Side-chain swaps in a nanobody against a DUF1831 protein

The surface covered by this nanobody ran across several strands and their neighbouring loops on a DUF1831 domain-containing protein from Lactobacillaceae, and was rich in asparagine and lysine. None of these binders was made or assayed; all structures and binding effects were predicted.

Target sequence: MAHLTDQVTGDEQKYTLSPNIKKYSLKDVGFVETNNGNFLFDRPIGDSPYDAKFKLKISIAKDLDKLKMSVTDMTGMTDINISKLKDTDAMIELYQYILDDFIKREILVKN

Starting nanobody: QVQLVESGGGLVQPGRSLRLSCAASGYTLSIADVAWYRQAPGKQRELVASISSDGITNYADSVKGRFTISRDNGKNTVYLQMNSLKPEDTAVYYCNVEFPFYWGQGTQVTVSS

Folding the sequences together gives this model.
């Protein structure tokens, strides 16, 4: 149960895996299937397309039954609390746009 | 808190062997898909080897035949046996759980005369 729902640190909005989720939808929006069958979305985000300072990472387990979301530094290894960032309005707008697209494509639902 | 701790790195001469360990606390590796990555200075981090929860392994072409990934579920540990080490294997090696993507802090491997 707790594995179906997650939120980015610093975002109060939780997201849950859609019951209608399909593997082809994940590939269509840019998830990469790993050699172990898990799906990783890993996209640089920032205040402009030329100045990415963070990464949006979303991982979905191979059975489409577990979700993990985070915003990290550019190494992809350190979680960032987005509520403590300054001068990142454009980055937050992009982050929300990406998640809204995932909702439209029935990958996520708002919880 | 989940913690992955790599150990077993060091300075070795070419042709020698090292065995890296990734021990987990707060998380059970027997159900995990685990990978070793490495990153040399100024290079992108690259996949070295992976082992699925079902025991299926994969290797980068550059290490195939020399490196072996294995799992000891009784010790909650994943290993990377590195044989016939070359200078180009010099890097920081990271243990990674693919879902929900935990990372260790890394262990340095240096292969030099």
């Amino acid at each position: 149960m707790a594995h179906l729902t997650d939120q980015v640190t610093g975002d109060e909005q939780k997201y849950t895996l859609s019951p209608n989720i399909k593997k082809y939808s994940l590939k269509d929006v840019g998830f990469v299937e790993t050699n172990n069958g898990n799906f990783l979305f890993d996209r640089p985000i920032g205040d402009s397309p030329y100045d990415a300072k963070f990464k949006l990472k979303i991982s979905i387990a191979k059975d489409l039954d577990k979700l993990k979301m985070s915003v990290t530094d550019m190494t992809g290894m350190t979680d960032i609390n987005i509520s403590k960032l300054k001068d990142t309005d454009a980055m937050i707008e992009l982050y929300q746009y990406i998640l809204d697209d995932f909702i439209k494509r029935e990958i996520l639902v708002k919880n | 808190q989940v913690q992955l701790v790599e150990s077993g790195g060091g300075l070795v001469q070419p042709g020698r062997s090292l065995r890296l360990s990734c021990a987990a606390s707060g998380y059970t590796l027997s159900i995990a898909d685990v990978a070793w990555y490495r990153q040399a200075p100024g290079k992108q981090r690259e996949l070295v080897a992976s082992i699925s929860s079902d025991g299926i392994t994969n290797y980068a072409d550059s290490v195939k035949g020399r490196f072996t990934i294995s799992r000891d579920n009784g010790k909650n540990t994943v290993y990377l046996q590195m044989n016939s080490l070359k200078p180009e294997d010099t890097a920081v090696y990271y243990c990674n759980v693919e879902f929900p993507f935990y990372w260790g802090q890394g262990t340095q491997v240096t292969v030099s005369s």

Numbering runs sequentially along each chain, not by an antibody scheme. At the outset, the binder's CDR loops met target Thr34, Asn35, Asn36 and Asn38 and a stretch from Lys57 to Ser70, while its framework lay against target Met77. Each mutant was compared with the template, meaning the best design so far.

1. The swap p.Phe101Leu changed a CDR3 ring that lay against target Lys57, Ser59, Lys68 and Ser70. Carrying it, the binder was predicted to attach more firmly, and this mutant became the template. Leu101 packed against target Leu40, Asp42 and Lys57, with backbone hydrogen bonds to Lys57 and Ser59. Binder Glu98 gained packing with target Asn38 and Leu40, although binder Arg45 and Ser53 lost contacts. The smaller side chain may have let CDR3 settle closer to the strands.

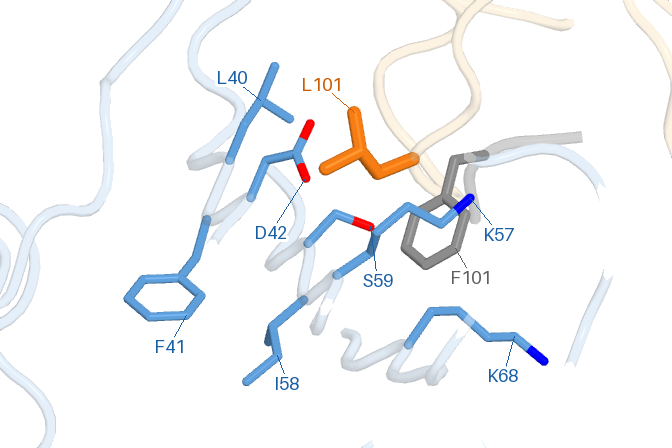
The p.Phe101Leu swap near target Leu40, Lys57 and Ser59, with the old side chain gray, the new one orange and target residues blue. Here and below, any dashes link polar atoms that lie close in one sampled model; a bond that most other predictions lack is treated as absent in the text.

2. With p.Leu101Ala, the leucine touching target Leu40, Asp42 and Lys57 was cut to a methyl group. Predicted affinity fell sharply, and the template stayed. Ala101 only grazed target Lys57 and Ser59, and binder Glu98 lost contact with target Leu40. Lost packing probably mattered in this version of the loop, which need not mean that the position always requires bulk.

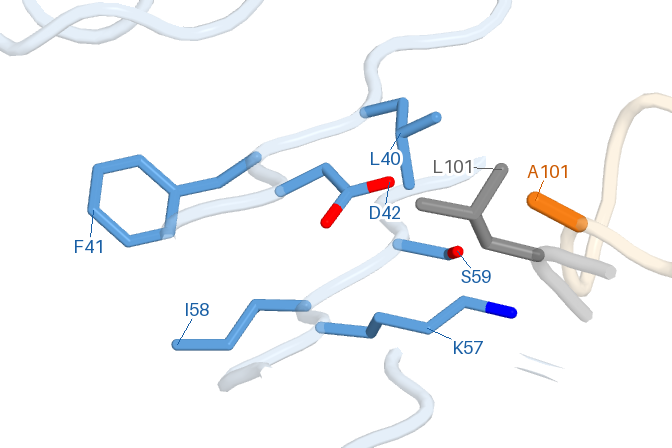
The p.Leu101Ala swap beside target Leu40, Asp42 and Lys57.

3. This mutant combined p.Val34Thr, p.Asn58Tyr and p.Glu98Tyr. In the binder, Val34 of CDR1 had brushed target Asn36, Asn58 of CDR2 had rested on target Asn35, and Glu98 had hydrogen-bonded to target Thr34, Asn36 and Asn38. According to the structural model, the swaps greatly decreased binding, and they were dropped. No reliable placement emerged. Losing the glutamate's bonds was a plausible cause, but the three effects could not be separated.

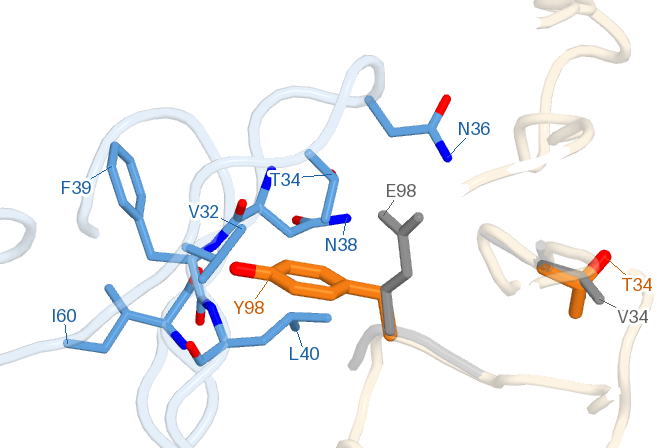
The p.Glu98Tyr and p.Val34Thr swaps overlaid on the template's pose, near target Thr34, Asn36 and Asn38.

4. The swap p.Asp33Glu lengthened a CDR1 acid that touched target Asn36 and hydrogen-bonded to Asn38. The prediction classed it as strongly affinity-reducing, so Asp33 remained. The mutant's position on the target was uncertain. Since the charge was unchanged, the extra methylene may have carried the carboxylate past its partner.

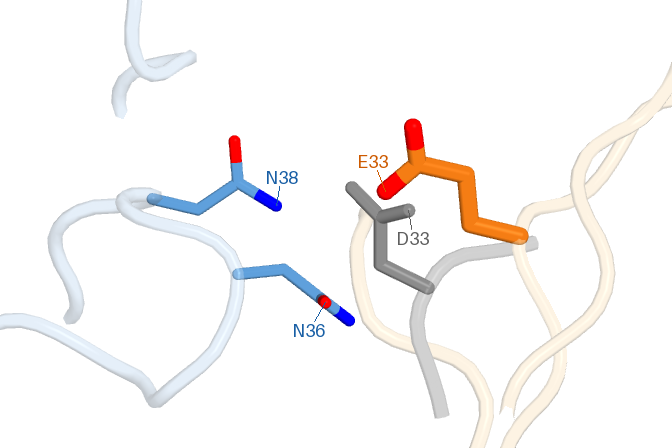
The p.Asp33Glu swap with target Asn36 and Asn38.

5. In p.Glu98Gln, an amide replaced the CDR3 carboxylate that bonded to target Thr34, Asn36 and Asn38. This binder was a far weaker predicted hit than the template and was set aside. It could not be placed with confidence. Glutamine keeps the length but loses the charge and turns an acceptor into a donor, which probably suited these hydroxyl and amide partners poorly.

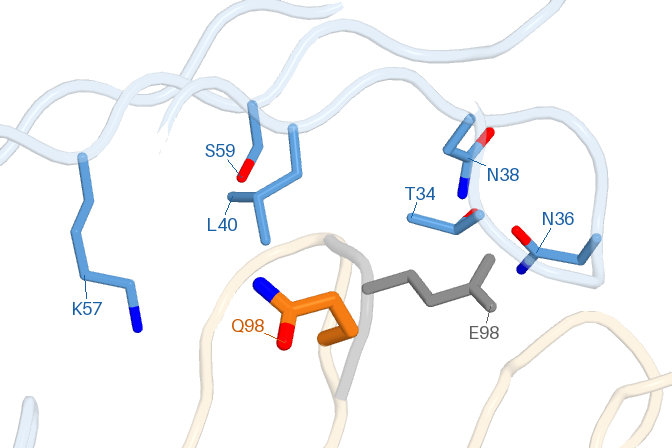
The p.Glu98Gln swap facing target Thr34, Asn36 and Asn38.

6. The swap p.Phe99Ala removed a CDR3 ring that lay across target Ser59, Ile60, Ala61, Lys66, Leu67 and Lys68. Carrying it, the binder was expected to hold more firmly, and it became the template, with Ala99 and Leu101. The pose shifted, and Ala99 touched target Asn38 and Ala61. Binder Tyr27 reached target His3 and Lys66, and binder Arg45 regained a hydrogen bond to the backbone of target Thr75, while binder Glu98 lost some packing. The benefit may have come from this reseating of the whole binder.

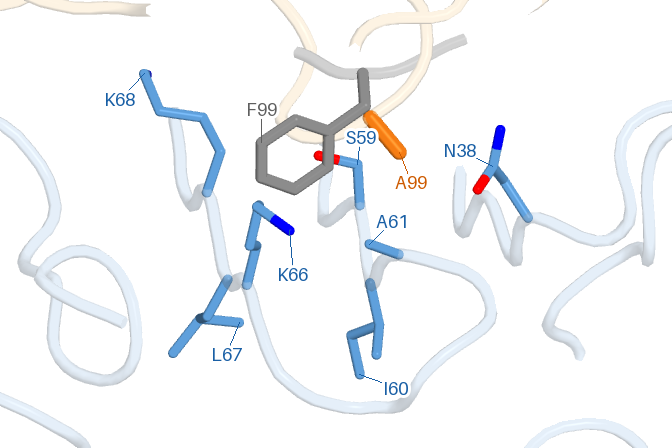
The p.Phe99Ala swap among target Asn38, Ser59, Ala61 and Lys68.

7. Next, p.Ala99Gln put a long polar side chain where alanine met target Asn38 and Ala61. Modelled affinity dropped steeply, and Ala99 was kept. No dependable pose was found. Glutamine may have offered neither alanine's compact fit nor phenylalanine's broad nonpolar face.

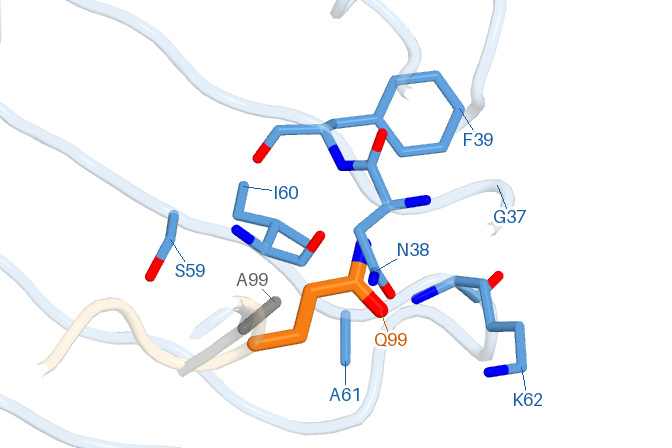
The p.Ala99Gln swap overlaid on the template's pose, near target Asn38, Ser59 and Ala61.

8. The swap p.Tyr102Gln replaced a CDR3 ring resting on target Lys68. The model indicated much poorer binding, and the template was unchanged. The complex was left unresolved. An aromatic face can lie along a lysine's chain and attract its charge, a role that glutamine probably filled badly.

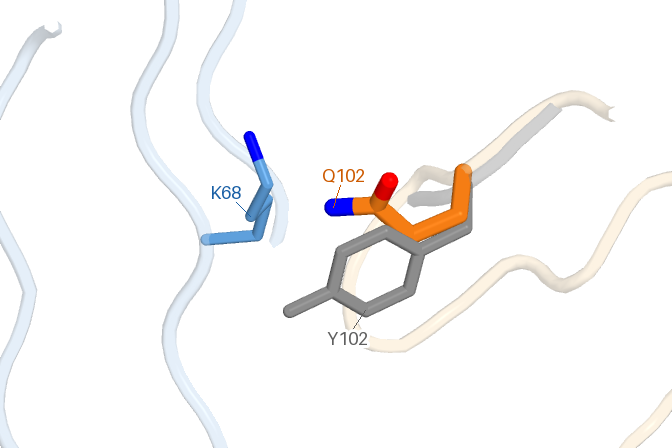
The p.Tyr102Gln swap overlaid on the template's pose, beside target Lys68.

9. With p.Glu98Ser, a short hydroxyl side chain replaced the acid still bonded to target Thr34, Asn36 and Asn38. The swap was classed as severely reducing predicted affinity and was not kept. The binder found no convincing seat. Serine can form hydrogen bonds, but probably lacked the reach and charge to bridge these partners.

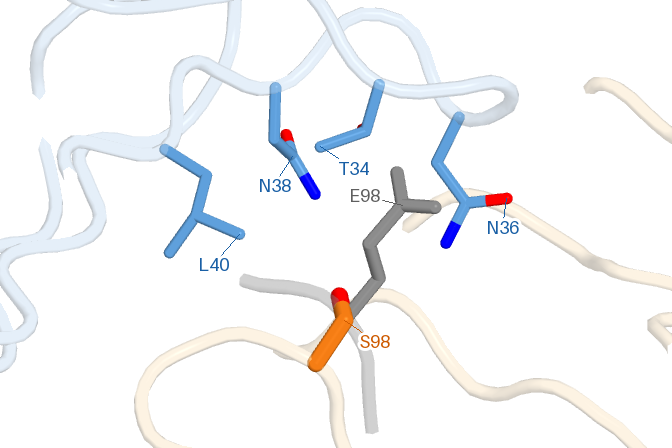
The p.Glu98Ser swap with target Thr34, Asn36 and Asn38.

10. The swap p.Glu98Leu offered those same polar target residues a hydrocarbon in place of the acid. The resulting binder was a much weaker computed hit, and Glu98 stayed. Its placement was unreliable. A leucine side chain cannot hydrogen-bond, so nearby target Leu40 apparently did not make this a site for a nonpolar residue.

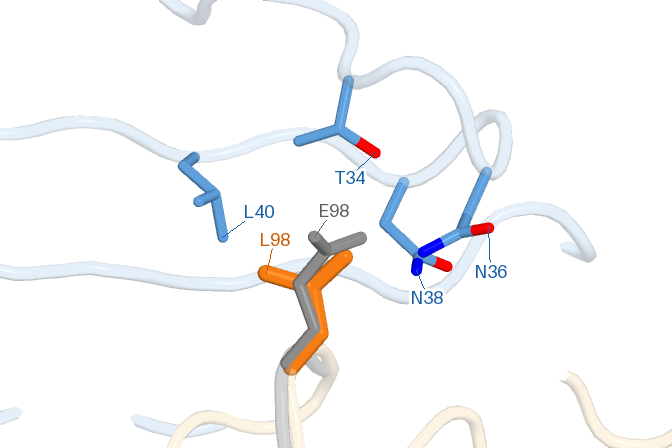
The p.Glu98Leu swap overlaid on the template's pose, near target Thr34, Asn38 and Leu40.

11. In p.Tyr102Leu, the ring against target Lys68 gave way to a branched aliphatic group. Carrying it, the binder was predicted to attach far less firmly, and the template stood. No trustworthy complex resulted. Together with the glutamine mutant, this suggested that hydrophobicity alone could not stand in for tyrosine.

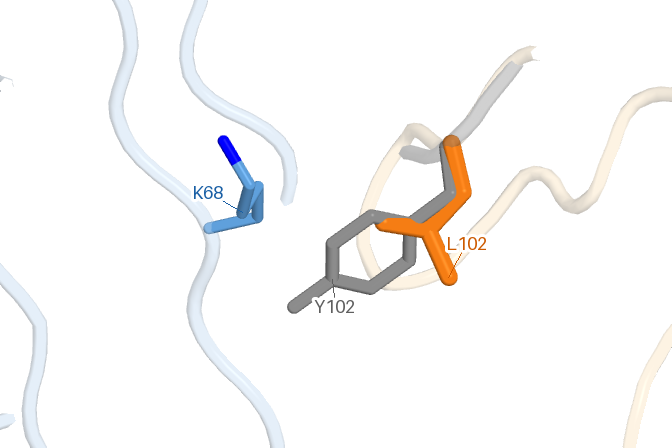
The p.Tyr102Leu swap overlaid on the template's pose, next to target Lys68.

12. The swap p.Tyr102Thr kept a hydroxyl but removed the ring that touched target Lys68. Expected affinity fell a long way, and Tyr102 was retained. The pose was again doubtful. The ring seemed to be the useful feature, whether by contacting the lysine or by supporting the loop.

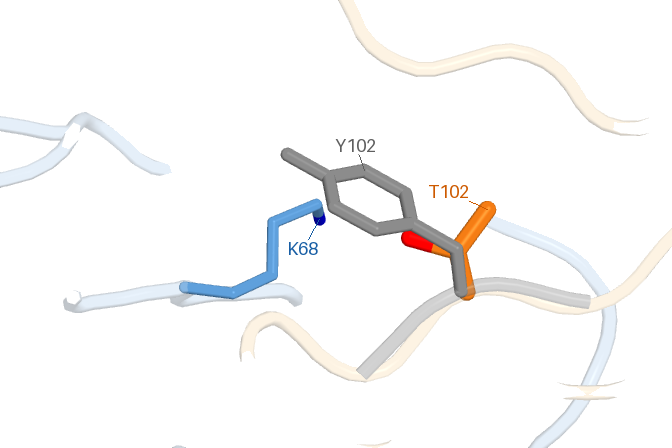
The p.Tyr102Thr swap overlaid on the template's pose, with target Lys68.

13. This mutant joined p.Asp33Leu, p.Pro100Glu and p.Tyr102Ile. Binder Asp33 had touched target Asn36, bonded to Asn38 and formed a salt bridge with Lys62, while binder Pro100 and Tyr102 had leaned on target Lys66 and Lys68, respectively. In the model, binding decreased greatly, and none of the swaps was kept. The binder had no well-defined position. It had lost an acid, a rigid proline and an aromatic ring together, and any of these losses could have been responsible.

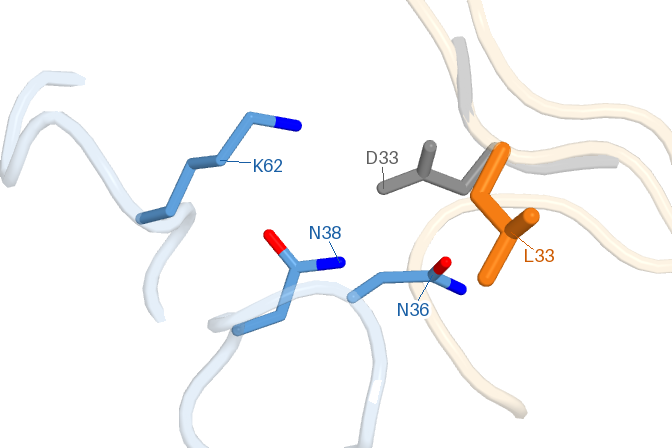
The p.Asp33Leu swap overlaid on the template's pose, near target Asn36, Asn38 and Lys62.

14. On its own, p.Pro100Ser replaced the CDR3 proline lying against target Lys66. The prediction marked it as heavily affinity-reducing, leaving the template in place. No secure arrangement emerged. Proline restricts the backbone, so serine may have loosened the loop that presented binder Glu98.

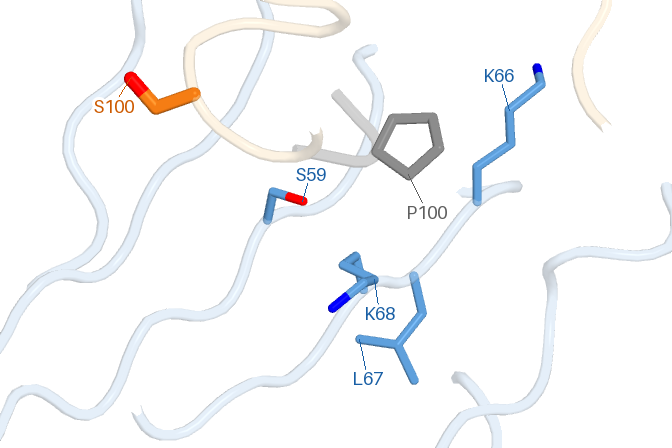
The p.Pro100Ser swap overlaid on the template's pose, near target Lys66 and Lys68.

15. The swaps p.Gly26Ser and p.Tyr27Phe in CDR1 came with p.Ser52Lys in CDR2. Binder Gly26 had skimmed target His3, Tyr27 had packed against target His3 and Lys66, and Ser52 had made only slight contact with target Asn36. This binder was a far weaker predicted hit and was discarded. Ser26 still skimmed His3, Phe27 kept His3 but lost Lys66, and Lys52 packed against Asn36. Binder Ser53 lost its hydrogen bond to target Lys62. A new positive charge near that lysine may have been unfavourable, though no swap was isolated.

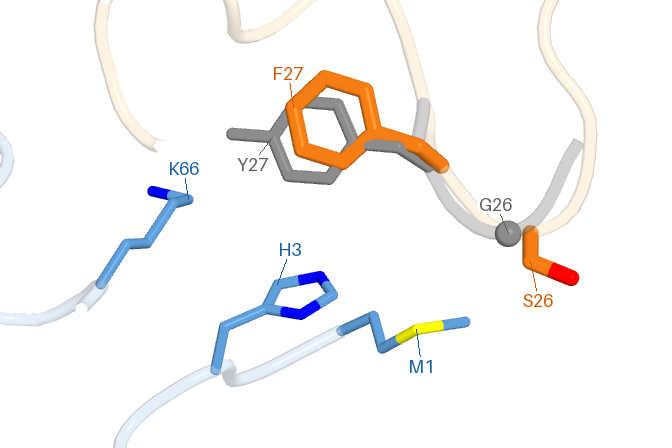
The p.Tyr27Phe and p.Gly26Ser swaps near target Met1, His3 and Lys66.

16. Here p.Gly26Asn and p.Ser52Asp changed residues lightly touching target His3 and Asn36, respectively, while p.Glu98Arg reversed the charge facing target Thr34, Asn36 and Asn38. Carrying all three, the binder was expected to hold much less firmly, and the template remained. It could not be located reliably on the target. The arginine was the likeliest cause, given the single swaps at that position, but the others may have contributed.

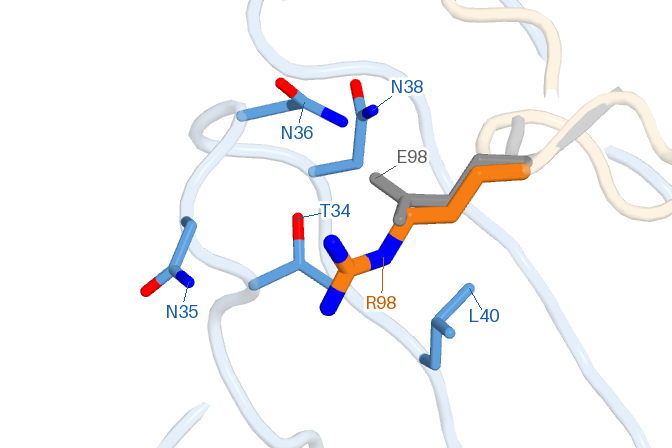
The p.Glu98Arg swap overlaid on the template's pose, near target Thr34, Asn36 and Asn38.

17. This mutant combined p.Ile31Asn in CDR1 with p.Ala99Phe and p.Leu101Gly. Binder Ile31 had grazed target Lys66, Ala99 had touched target Asn38 and Ala61, and Leu101 had packed against target Lys57 with a backbone bond to Ser59. Predicted affinity rose, and all three swaps entered the template. Phe99 again covered target Ser59 to Ala61 and Lys66 to Lys68, while Asn31 and Gly101 made no steady contact. Binder Asn58 gained packing with target Asn35, and Glu98 with Asn36. Binder Tyr27 lost its contacts, Pro100 left target Lys66, and Arg45 came near the like-charged target Lys55. Glycine may have allowed a loop shape that seated the ring better, which alanine at 101 had not, but credit could not be assigned to one swap.

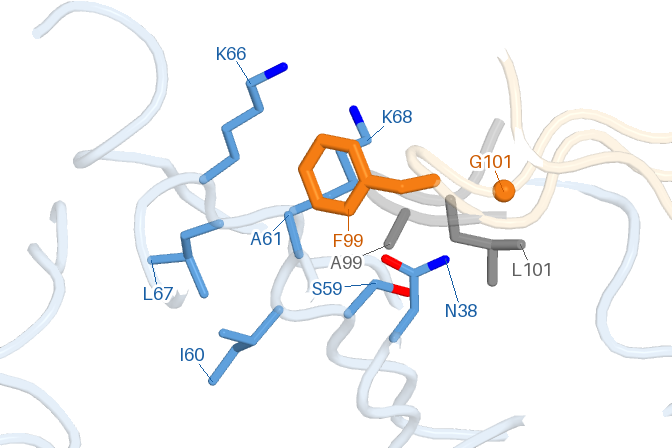
The p.Ala99Phe and p.Leu101Gly swaps near target Ser59, Ala61, Lys66 and Lys68.

18. The swaps p.Ser50Asp and p.Asn58Tyr in CDR2 accompanied p.Phe99Ser. Binder Ser50 had brushed target Asn35 and Asn36, Asn58 had rested on Asn35, and Phe99 had covered the patch around target Ala61 and Leu67. According to the model, binding decreased sharply, and the template was kept. No credible pose remained. Losing the ring may have mattered with no leucine at 101, but the CDR2 swaps could also have been responsible.

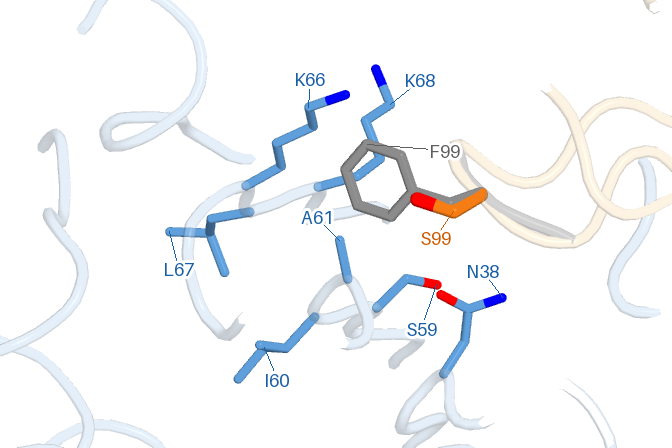
The p.Phe99Ser swap overlaid on the template's pose, near target Ser59, Ala61 and Leu67.

The best design overall was mutant 17, predicted to bind far better than the starting nanobody, with a confidently modelled interface. Because Phe99 had been restored, it differed from the start only by p.Ile31Asn and p.Phe101Gly.

Final nanobody: QVQLVESGGGLVQPGRSLRLSCAASGYTLSNADVAWYRQAPGKQRELVASISSDGITNYADSVKGRFTISRDNGKNTVYLQMNSLKPEDTAVYYCNVEFPGYWGQGTQVTVSS

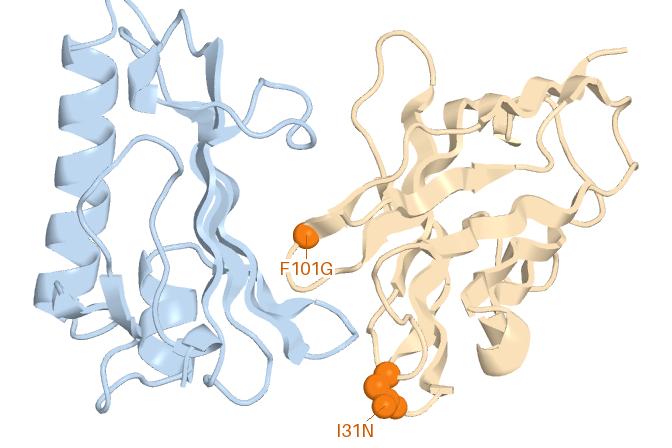
The whole final complex, with the target pale blue, the binder pale orange and side chains that differ from the start as orange spheres.

The predictions favoured two precisely sized acids on the binder: Glu98, bonding to target Thr34, Asn36 and Asn38, and Asp33, bonding to target Asn38 and pairing with Lys62. Binder Ser53 and Asn58 added polar side chains at target Lys62 and Asn35, while framework Arg45, Tyr94 and Trp103 packed around target Met77, although these were not varied singly.

In CDR3, the predictions favoured a rigid Pro100 and an aromatic Tyr102, both tested in the Ala99 template; Tyr102 was not among the final contacts. Positions 99 and 101 seemed best chosen together, with one bulky nonpolar residue and one small one: Ala99 with Leu101 or, better, Phe99 with Gly101 alongside Asn31. Size alone was not enough, since Phe99 with Ala101 fared badly. The changes to avoid, on these predictions, were replacing Glu98, lengthening Asp33, removing the ring at 100 or 102, and putting a polar side chain at 99.